Client: The target is the peptidase dimerization domain-containing protein from Clostridioides difficile: MVVETFGKPAHSANPEKGVNAVYKMASVIQKIQQLVPPTHPVLGDGILVLTDIKSSPYPGASVVPDYCKATFDRRLLVGETREGVLAPIQALLDEMMKEDPELNAKVSYA

The starting nanobody is: EVQLVESGGGLVQAGGSLRLSCVASGIIAGLNIMAWYRQPPGNERDWVATIYRTSIHYADSVKGRFTVSRDNAKNTLYLQMNSLEPEDTATYYCWDWNNGIWGQGTLVTVSS

Predicted starting complex, target first:
Amino acid sequence: MVVETFGKPAHSANPEKGVNAVYKMASVIQKIQQLVPPTHPVLGDGILVLTDIKSSPYPGASVVPDYCKATFDRRLLVGETREGVLAPIQALLDEMMKEDPELNAKVSYA
Amino acid sequence: EVQLVESGGGLVQAGGSLRLSCVASGIIAGLNIMAWYRQPPGNERDWVATIYRTSIHYADSVKGRFTVSRDNAKNTLYLQMNSLEPEDTATYYCWDWNNGIWGQGTLVTVSS
């Protein structure tokens, strides 16, 4: 499972002229953790695990990054489908984008 | 402890309509991610729809025919099924993603 955030490039000396995709990804990761805390009765046992995060450009020098990608391992439980496990994350992203017009994010399979 | 109980299933002719209900015992805040799944006889379970707050996602096979809604005062999730087809015959399950629980299911049979 892959989550992507999209931003707007700018020189790092003028960060307000851009949208930092890494900061947007940080917000998304925190919201996912709030929905799937380690104490979650089903998903808290390593069923949904953040495994990687990478920005672009990389390495970034003096640039507000306009792209970030996070990879999650998501194991299917009995009775779950691939479409069914994406839909909760898609719904979360939709709600976040309604609240933050600068957030541009999507979830997919790698 | 949360339990989910589906109801409203039954026999209906093709082109007809049914409304399914999923009543939660215990606390379902309007912030839970809820879903409808269905299992056709002799087949694997299929995803139907997911709701979180005001965002609703549907499987392509049901878009335009099925509508999800909820009544937070009654802790109830609804599935309005219109223009039913024989392929919609299945046991329909409610799923609470946050608590990781399934309901017992309600059978919908669509006759031609």

Consultant: Every structure and effect on binding discussed here is computed, not measured.

Client: Is R53K with H57M harmful or helpful?

Consultant: Neither, according to the prediction, so the starting design remains the parent, the best design so far. Binder Lys53 rests against target Glu95 as arginine did. Binder Met57 gives up histidine's hydrogen bond to target Asp94, keeps Gln90 and trades Ala91 for Ala87. That bond seems dispensable here.

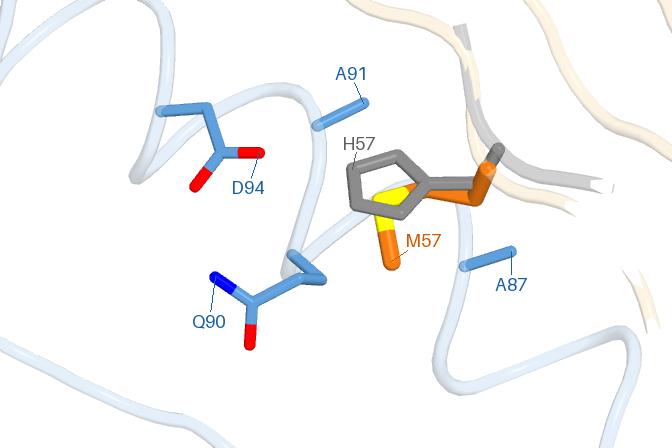
H57M beside target Ala87, Gln90, Ala91 and Asp94, with the old side chain gray, the new one orange and target residues blue. Dashes in these pictures mark polar contacts in a single prediction; the discussion ignores those that don't recur across predictions.

Client: How would you classify the candidate with I33T and N99S?

Consultant: Strongly affinity-reducing, as modelled. Binder Thr33 still meets target Pro88, though with less nonpolar surface than isoleucine offers. Binder Ser99 loses asparagine's faint contact with target His40 and Val42. This pair alone cannot apportion the loss.

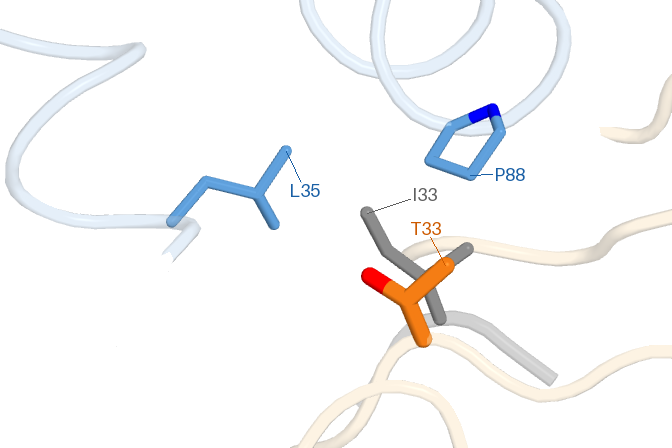
I33T beside target Leu35 and Pro88.

Client: What do T50R and S55Y do to binding strength?

Consultant: Predicted strength falls sharply, and no reliable binding arrangement emerges. In the parent, Thr50 lies against target Ala87 and Pro88, while Ser55 hydrogen-bonds to target Glu95 and Lys98. Both replacements may be too bulky so close to the helix.

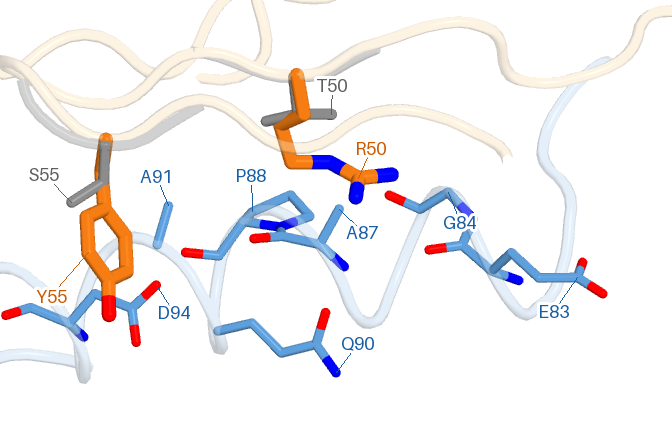
T50R and S55Y laid onto the parent's pose, near target Ala87, Pro88, Ala91 and Asp94.

Client: How does the T50Y, R53D candidate bind compared with the parent?

Consultant: Much more weakly, by prediction. Binder Tyr50 adds contact with target Ala91, but Asp53 brings a negative charge near target Glu95 and Glu99. The nanobody shifts, gaining framework contacts with target Pro38, His40 and Val78 while its Ile33 leaves Pro88 and its Ser55 loses a backbone hydrogen bond to Glu95. Crowding and repulsion are both plausible causes.

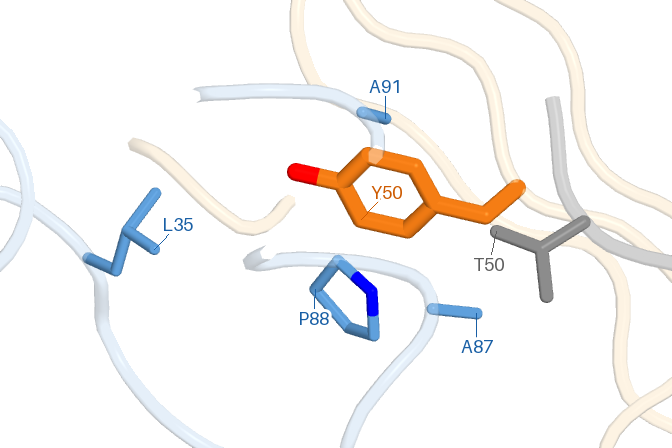
T50Y beside target Leu35, Ala87, Pro88 and Ala91.

Client: Are Y52E, T54N and N98G likely to hurt the interaction?

Consultant: Yes, severe harm is predicted, with no trustworthy placement of the binder. Its Tyr52 normally covers target Ala91, Leu92 and Glu95, so glutamate would put charge on a partly nonpolar patch beside another acid. Replacing binder Thr54, which bonds to target Glu95 and Lys98, or the more peripheral Asn98 could also contribute.

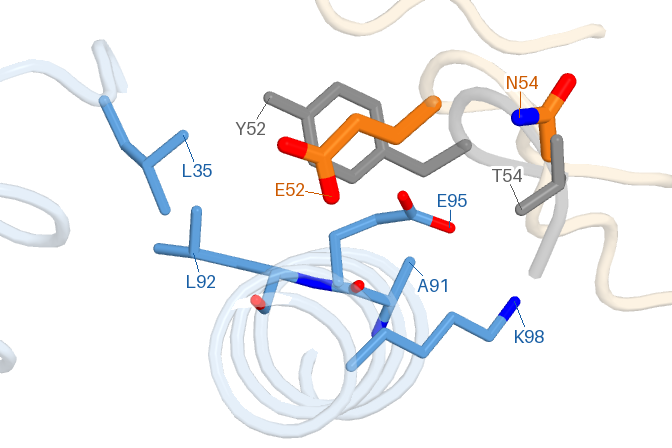
Y52E and T54N near target Ala91, Leu92, Glu95 and Lys98.

Client: Would you expect T50I, Y52E and S55D to destabilise the complex?

Consultant: Yes, I expect considerable destabilisation. The new contacts are uncertain, but binder positions 52 and 55 both face target Glu95 in the parent, and acids there would probably repel it. The effect of isoleucine at 50 cannot be separated out.

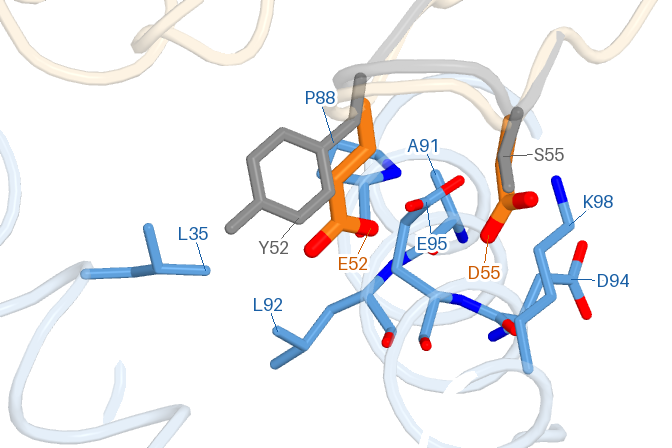
Y52E and S55D superimposed on the parent's pose, near target Leu92, Asp94, Glu95 and Lys98.

Client: Is the combination of I33Y, W97E and N98T harmful or helpful?

Consultant: Very harmful, apparently, and the modelled binder finds no convincing position. The parent's Trp97 lies among target Leu35, Val36, Leu43 and Pro88, a hydrophobic patch poorly suited to glutamate. That is a likely cause, although the other two mutations may share responsibility.

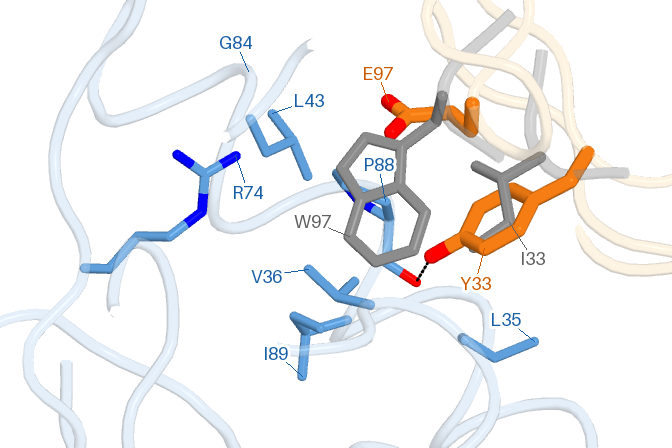
W97E and I33Y near target Leu35, Val36, Leu43 and Pro88.

Client: How would you classify I33T alone?

Consultant: Affinity-reducing in the prediction. Contact with target Pro88 persists, suggesting that the proline ring prefers the larger, nonpolar isoleucine as a neighbour. The loss is milder than with N99S included, so that mutation probably carries its own cost in the pair.

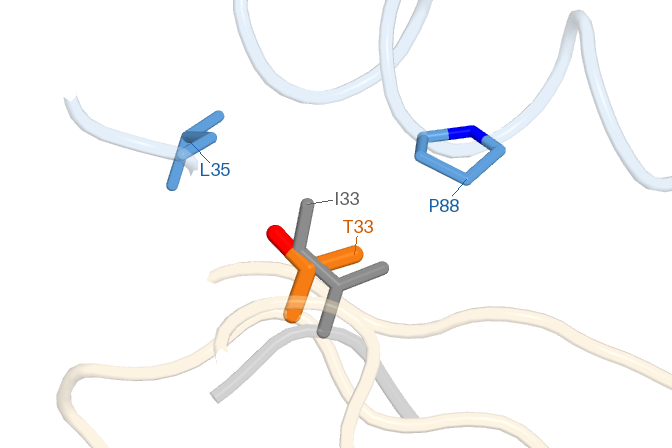
I33T alone, with target Leu35 and Pro88.

Client: What is the impact of Y52N with G100D?

Consultant: Computed binding strength drops steeply, leaving the geometry unresolved. Binder Asn52 probably cannot replace tyrosine's cover over target Ala91 and Leu92. Binder Gly100 only grazes target His40, but aspartate could alter the shape of its loop, CDR3.

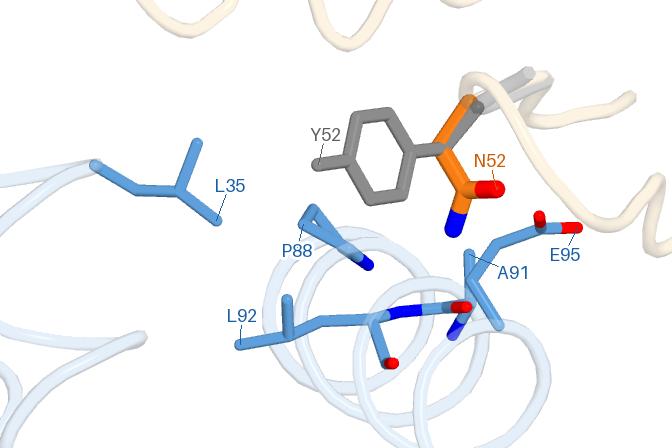
Y52N laid onto the parent's pose, near target Leu35, Ala91, Leu92 and Glu95.

Client: How does a candidate with Y52W, H57T and N98Y compare with the parent?

Consultant: It is predicted to bind far more weakly, with no dependable structure to explain why. On the binder, tryptophan may be too large for Tyr52's place on the helix, and threonine may fall short of His57's target partners, Gln90, Ala91 and Asp94. The part N98Y plays is unknown.

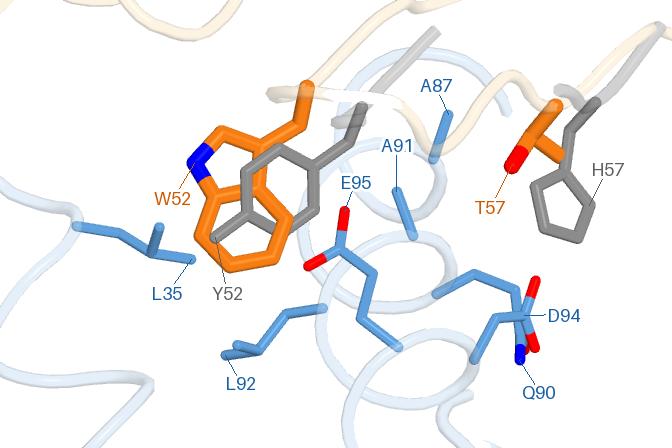
Y52W and H57T near target Gln90, Ala91, Leu92 and Asp94.

Client: Is S55P likely to hurt?

Consultant: Yes, the expected damage is large. Proline has neither serine's hydroxyl nor a backbone NH. Binder Pro55 still touches target Glu95, but both it and neighbouring Thr54 lose their hydrogen bonds to Glu95 and Lys98, suggesting a disturbed CDR2 loop. New contacts from binder Tyr52 to target Leu35 and binder Trp97 to target Arg74 do not compensate.

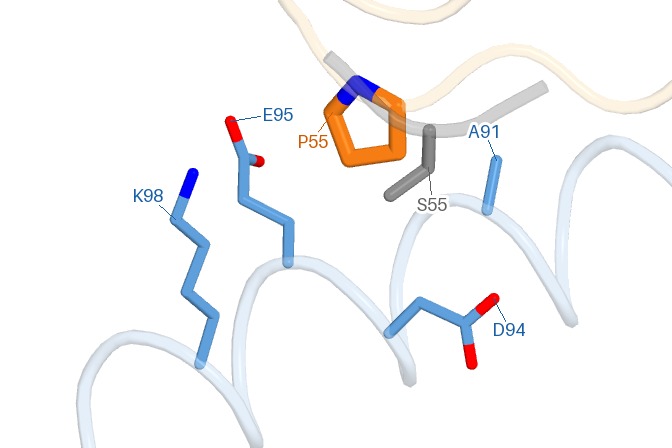
S55P beside target Ala91, Asp94, Glu95 and Lys98.

Client: Would I33L, T50D and S55D destabilise the complex?

Consultant: Yes, greatly, in a prediction that settles on no clear pose. Judging from the parent, binder Asp50 would face nonpolar target Ala87 and Pro88, and binder Asp55 would approach acidic Glu95. Both look unfavourable, while leucine's effect is unclear. The starting design is still the parent.

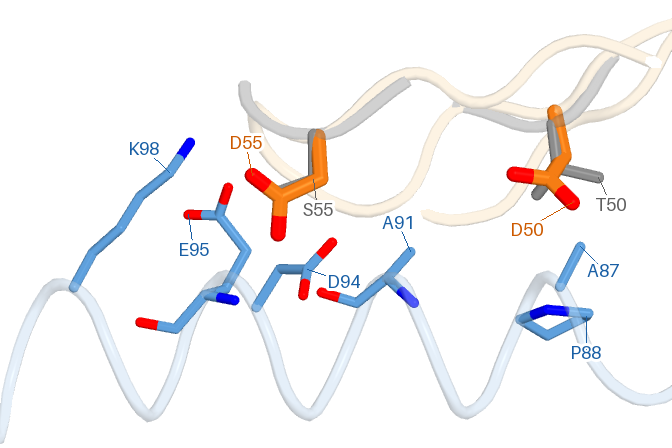
S55D and T50D overlaid on the parent's pose, near target Ala87, Pro88, Asp94 and Glu95.

Client: Are Y52L, T54E and S55N harmful or helpful together?

Consultant: Helpful, the prediction says, and all three carry forward. Binder Leu52 sits against target Leu35, Ala91 and Leu92, a good hydrophobic match. Binder Glu54 has no lasting contact, so threonine's hydrogen bonds are evidently expendable in this combination. Binder Asn55 keeps a bond to target Lys98, and Arg53 now forms a salt bridge with target Glu95. No single mutation can take the credit.

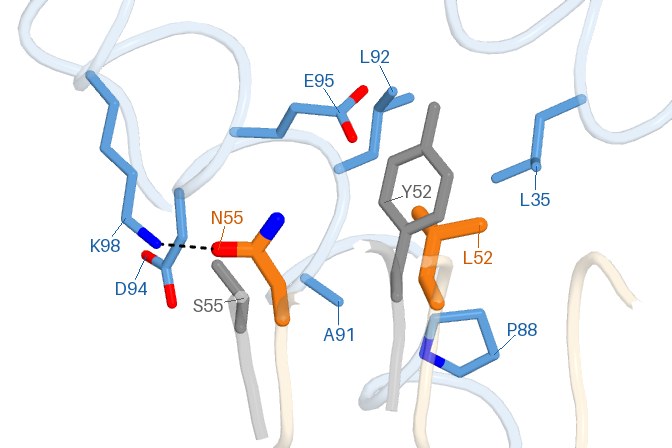
S55N and Y52L near target Leu35, Ala91, Leu92, Glu95 and Lys98.

Client: How would you classify W95Y on this parent?

Consultant: Affinity-enhancing, as computed, so it is kept. Binder Trp95 lay against target Leu77 and Glu80. Tyr95 instead contacts target Pro37 and Pro38 and hydrogen-bonds to the backbone of Val36 and Pro37, so its hydroxyl plausibly anchors that loop. The nanobody also shifts: its Glu44 gains target His40 and Val78, while its Tyr37 and Arg45 leave Thr81 and Gly79.

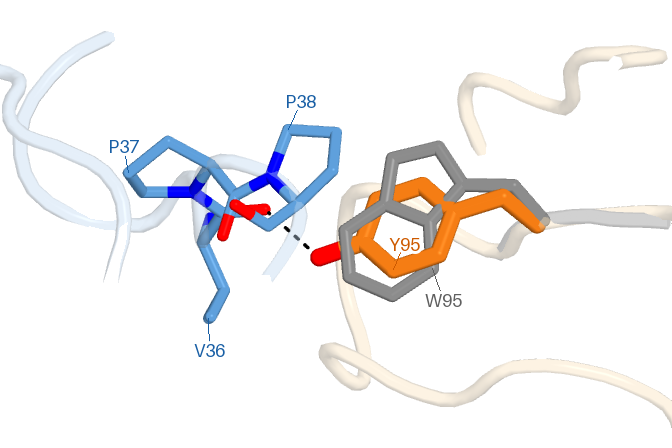
W95Y with the old binder laid onto the new pose, beside target Val36, Pro37 and Pro38.

Client: What do N55S and H57Y do to binding strength?

Consultant: Predicted strength increases, and this candidate becomes the parent. The restored binder Ser55 adds packing against target Asp94 and Glu95 and a backbone hydrogen bond to Glu95. Binder His57 had been touching only target Ala87 and Gln90; tyrosine also reaches Ala91 and bonds to Asp94. Together these gains appear to outweigh losing binder Arg53's salt bridge to Glu95.

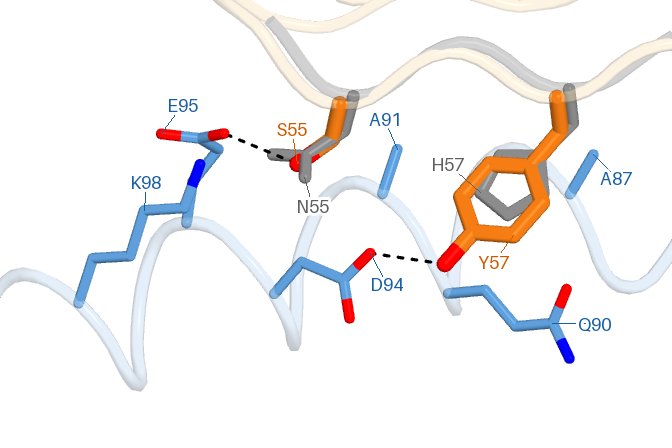
H57Y and N55S near target Ala87, Gln90, Ala91, Asp94 and Glu95.

Client: How does the candidate with Y57F, Y95F and N98L bind by comparison?

Consultant: More weakly, as modelled, so the parent stays. Both binder rings still pack, but without hydroxyls, Phe57 loses the bond to target Asp94 and Phe95 loses those to the target backbone. Binder position 98 remains marginal. The missing hydroxyls are the likely cause, though their shares are unknown.

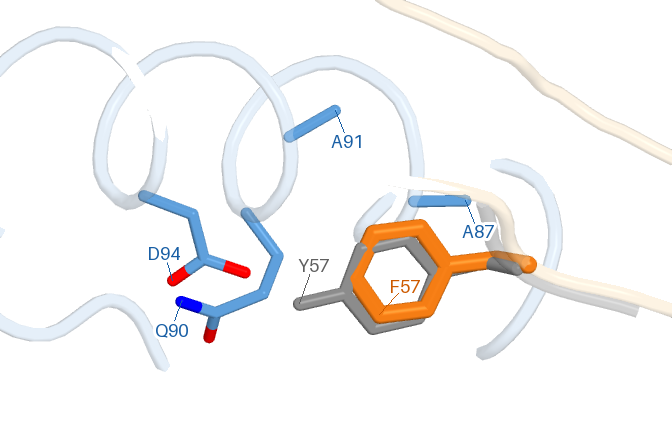
Y57F beside target Ala87, Gln90, Ala91 and Asp94.

Client: Is Y95W likely to hurt the interaction?

Consultant: Yes, a large loss is predicted, and tyrosine stays. Binder Trp95 contacts target Val36, Pro37 and Pro38 but makes none of tyrosine's hydrogen bonds to their backbone. A new bond from binder Trp102 to the backbone of target Thr39 does not make up for it. Aromatic packing alone seems insufficient here.

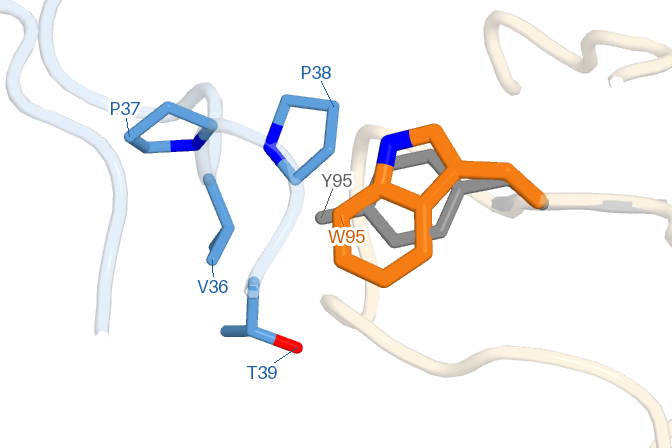
Y95W beside target Val36, Pro37, Pro38 and Thr39.

Client: Which design is best overall?

Consultant: The one carrying Y52L, T54E, H57Y and W95Y, with position 55 back at serine. It is predicted to bind far better than the start, through a confidently modelled interface: EVQLVESGGGLVQAGGSLRLSCVASGIIAGLNIMAWYRQPPGNERDWVATILRESIYYADSVKGRFTVSRDNAKNTLYLQMNSLEPEDTATYYCYDWNNGIWGQGTLVTVSS

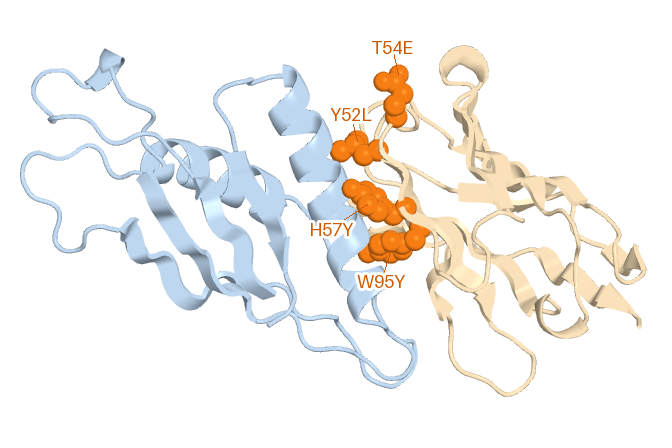
The final complex, with the target pale blue, the binder pale orange and side chains that differ from the start as orange spheres.

Client: What does this target want from a binder?

Consultant: Along the target helix from Glu83 to Glu99, the predictions favour close nonpolar packing edged with hydrogen bonds. Binder Ile33, Trp47, Thr50 and Leu52 cover the face around target Ala87, Pro88, Ala91 and Leu92. At the acidic edge, a small hydrogen-bonding serine at binder position 55 suits Glu95, tyrosine at 57 reaches Asp94, and positive Arg53 pairs with Glu99.

At the target's Val36 to Pro38 loop, they favour aromatic binder residues: Trp97 for broad packing and Tyr95 for bonding to the backbone, the latter supported by single mutations in both directions.

They disfavour binder threonine at 33, proline at 55 and tryptophan at 95. Acids at 50, 52, 53, 55 or 97, and bulky residues at 50 or 55, also look best avoided, though that evidence comes only from combined mutations.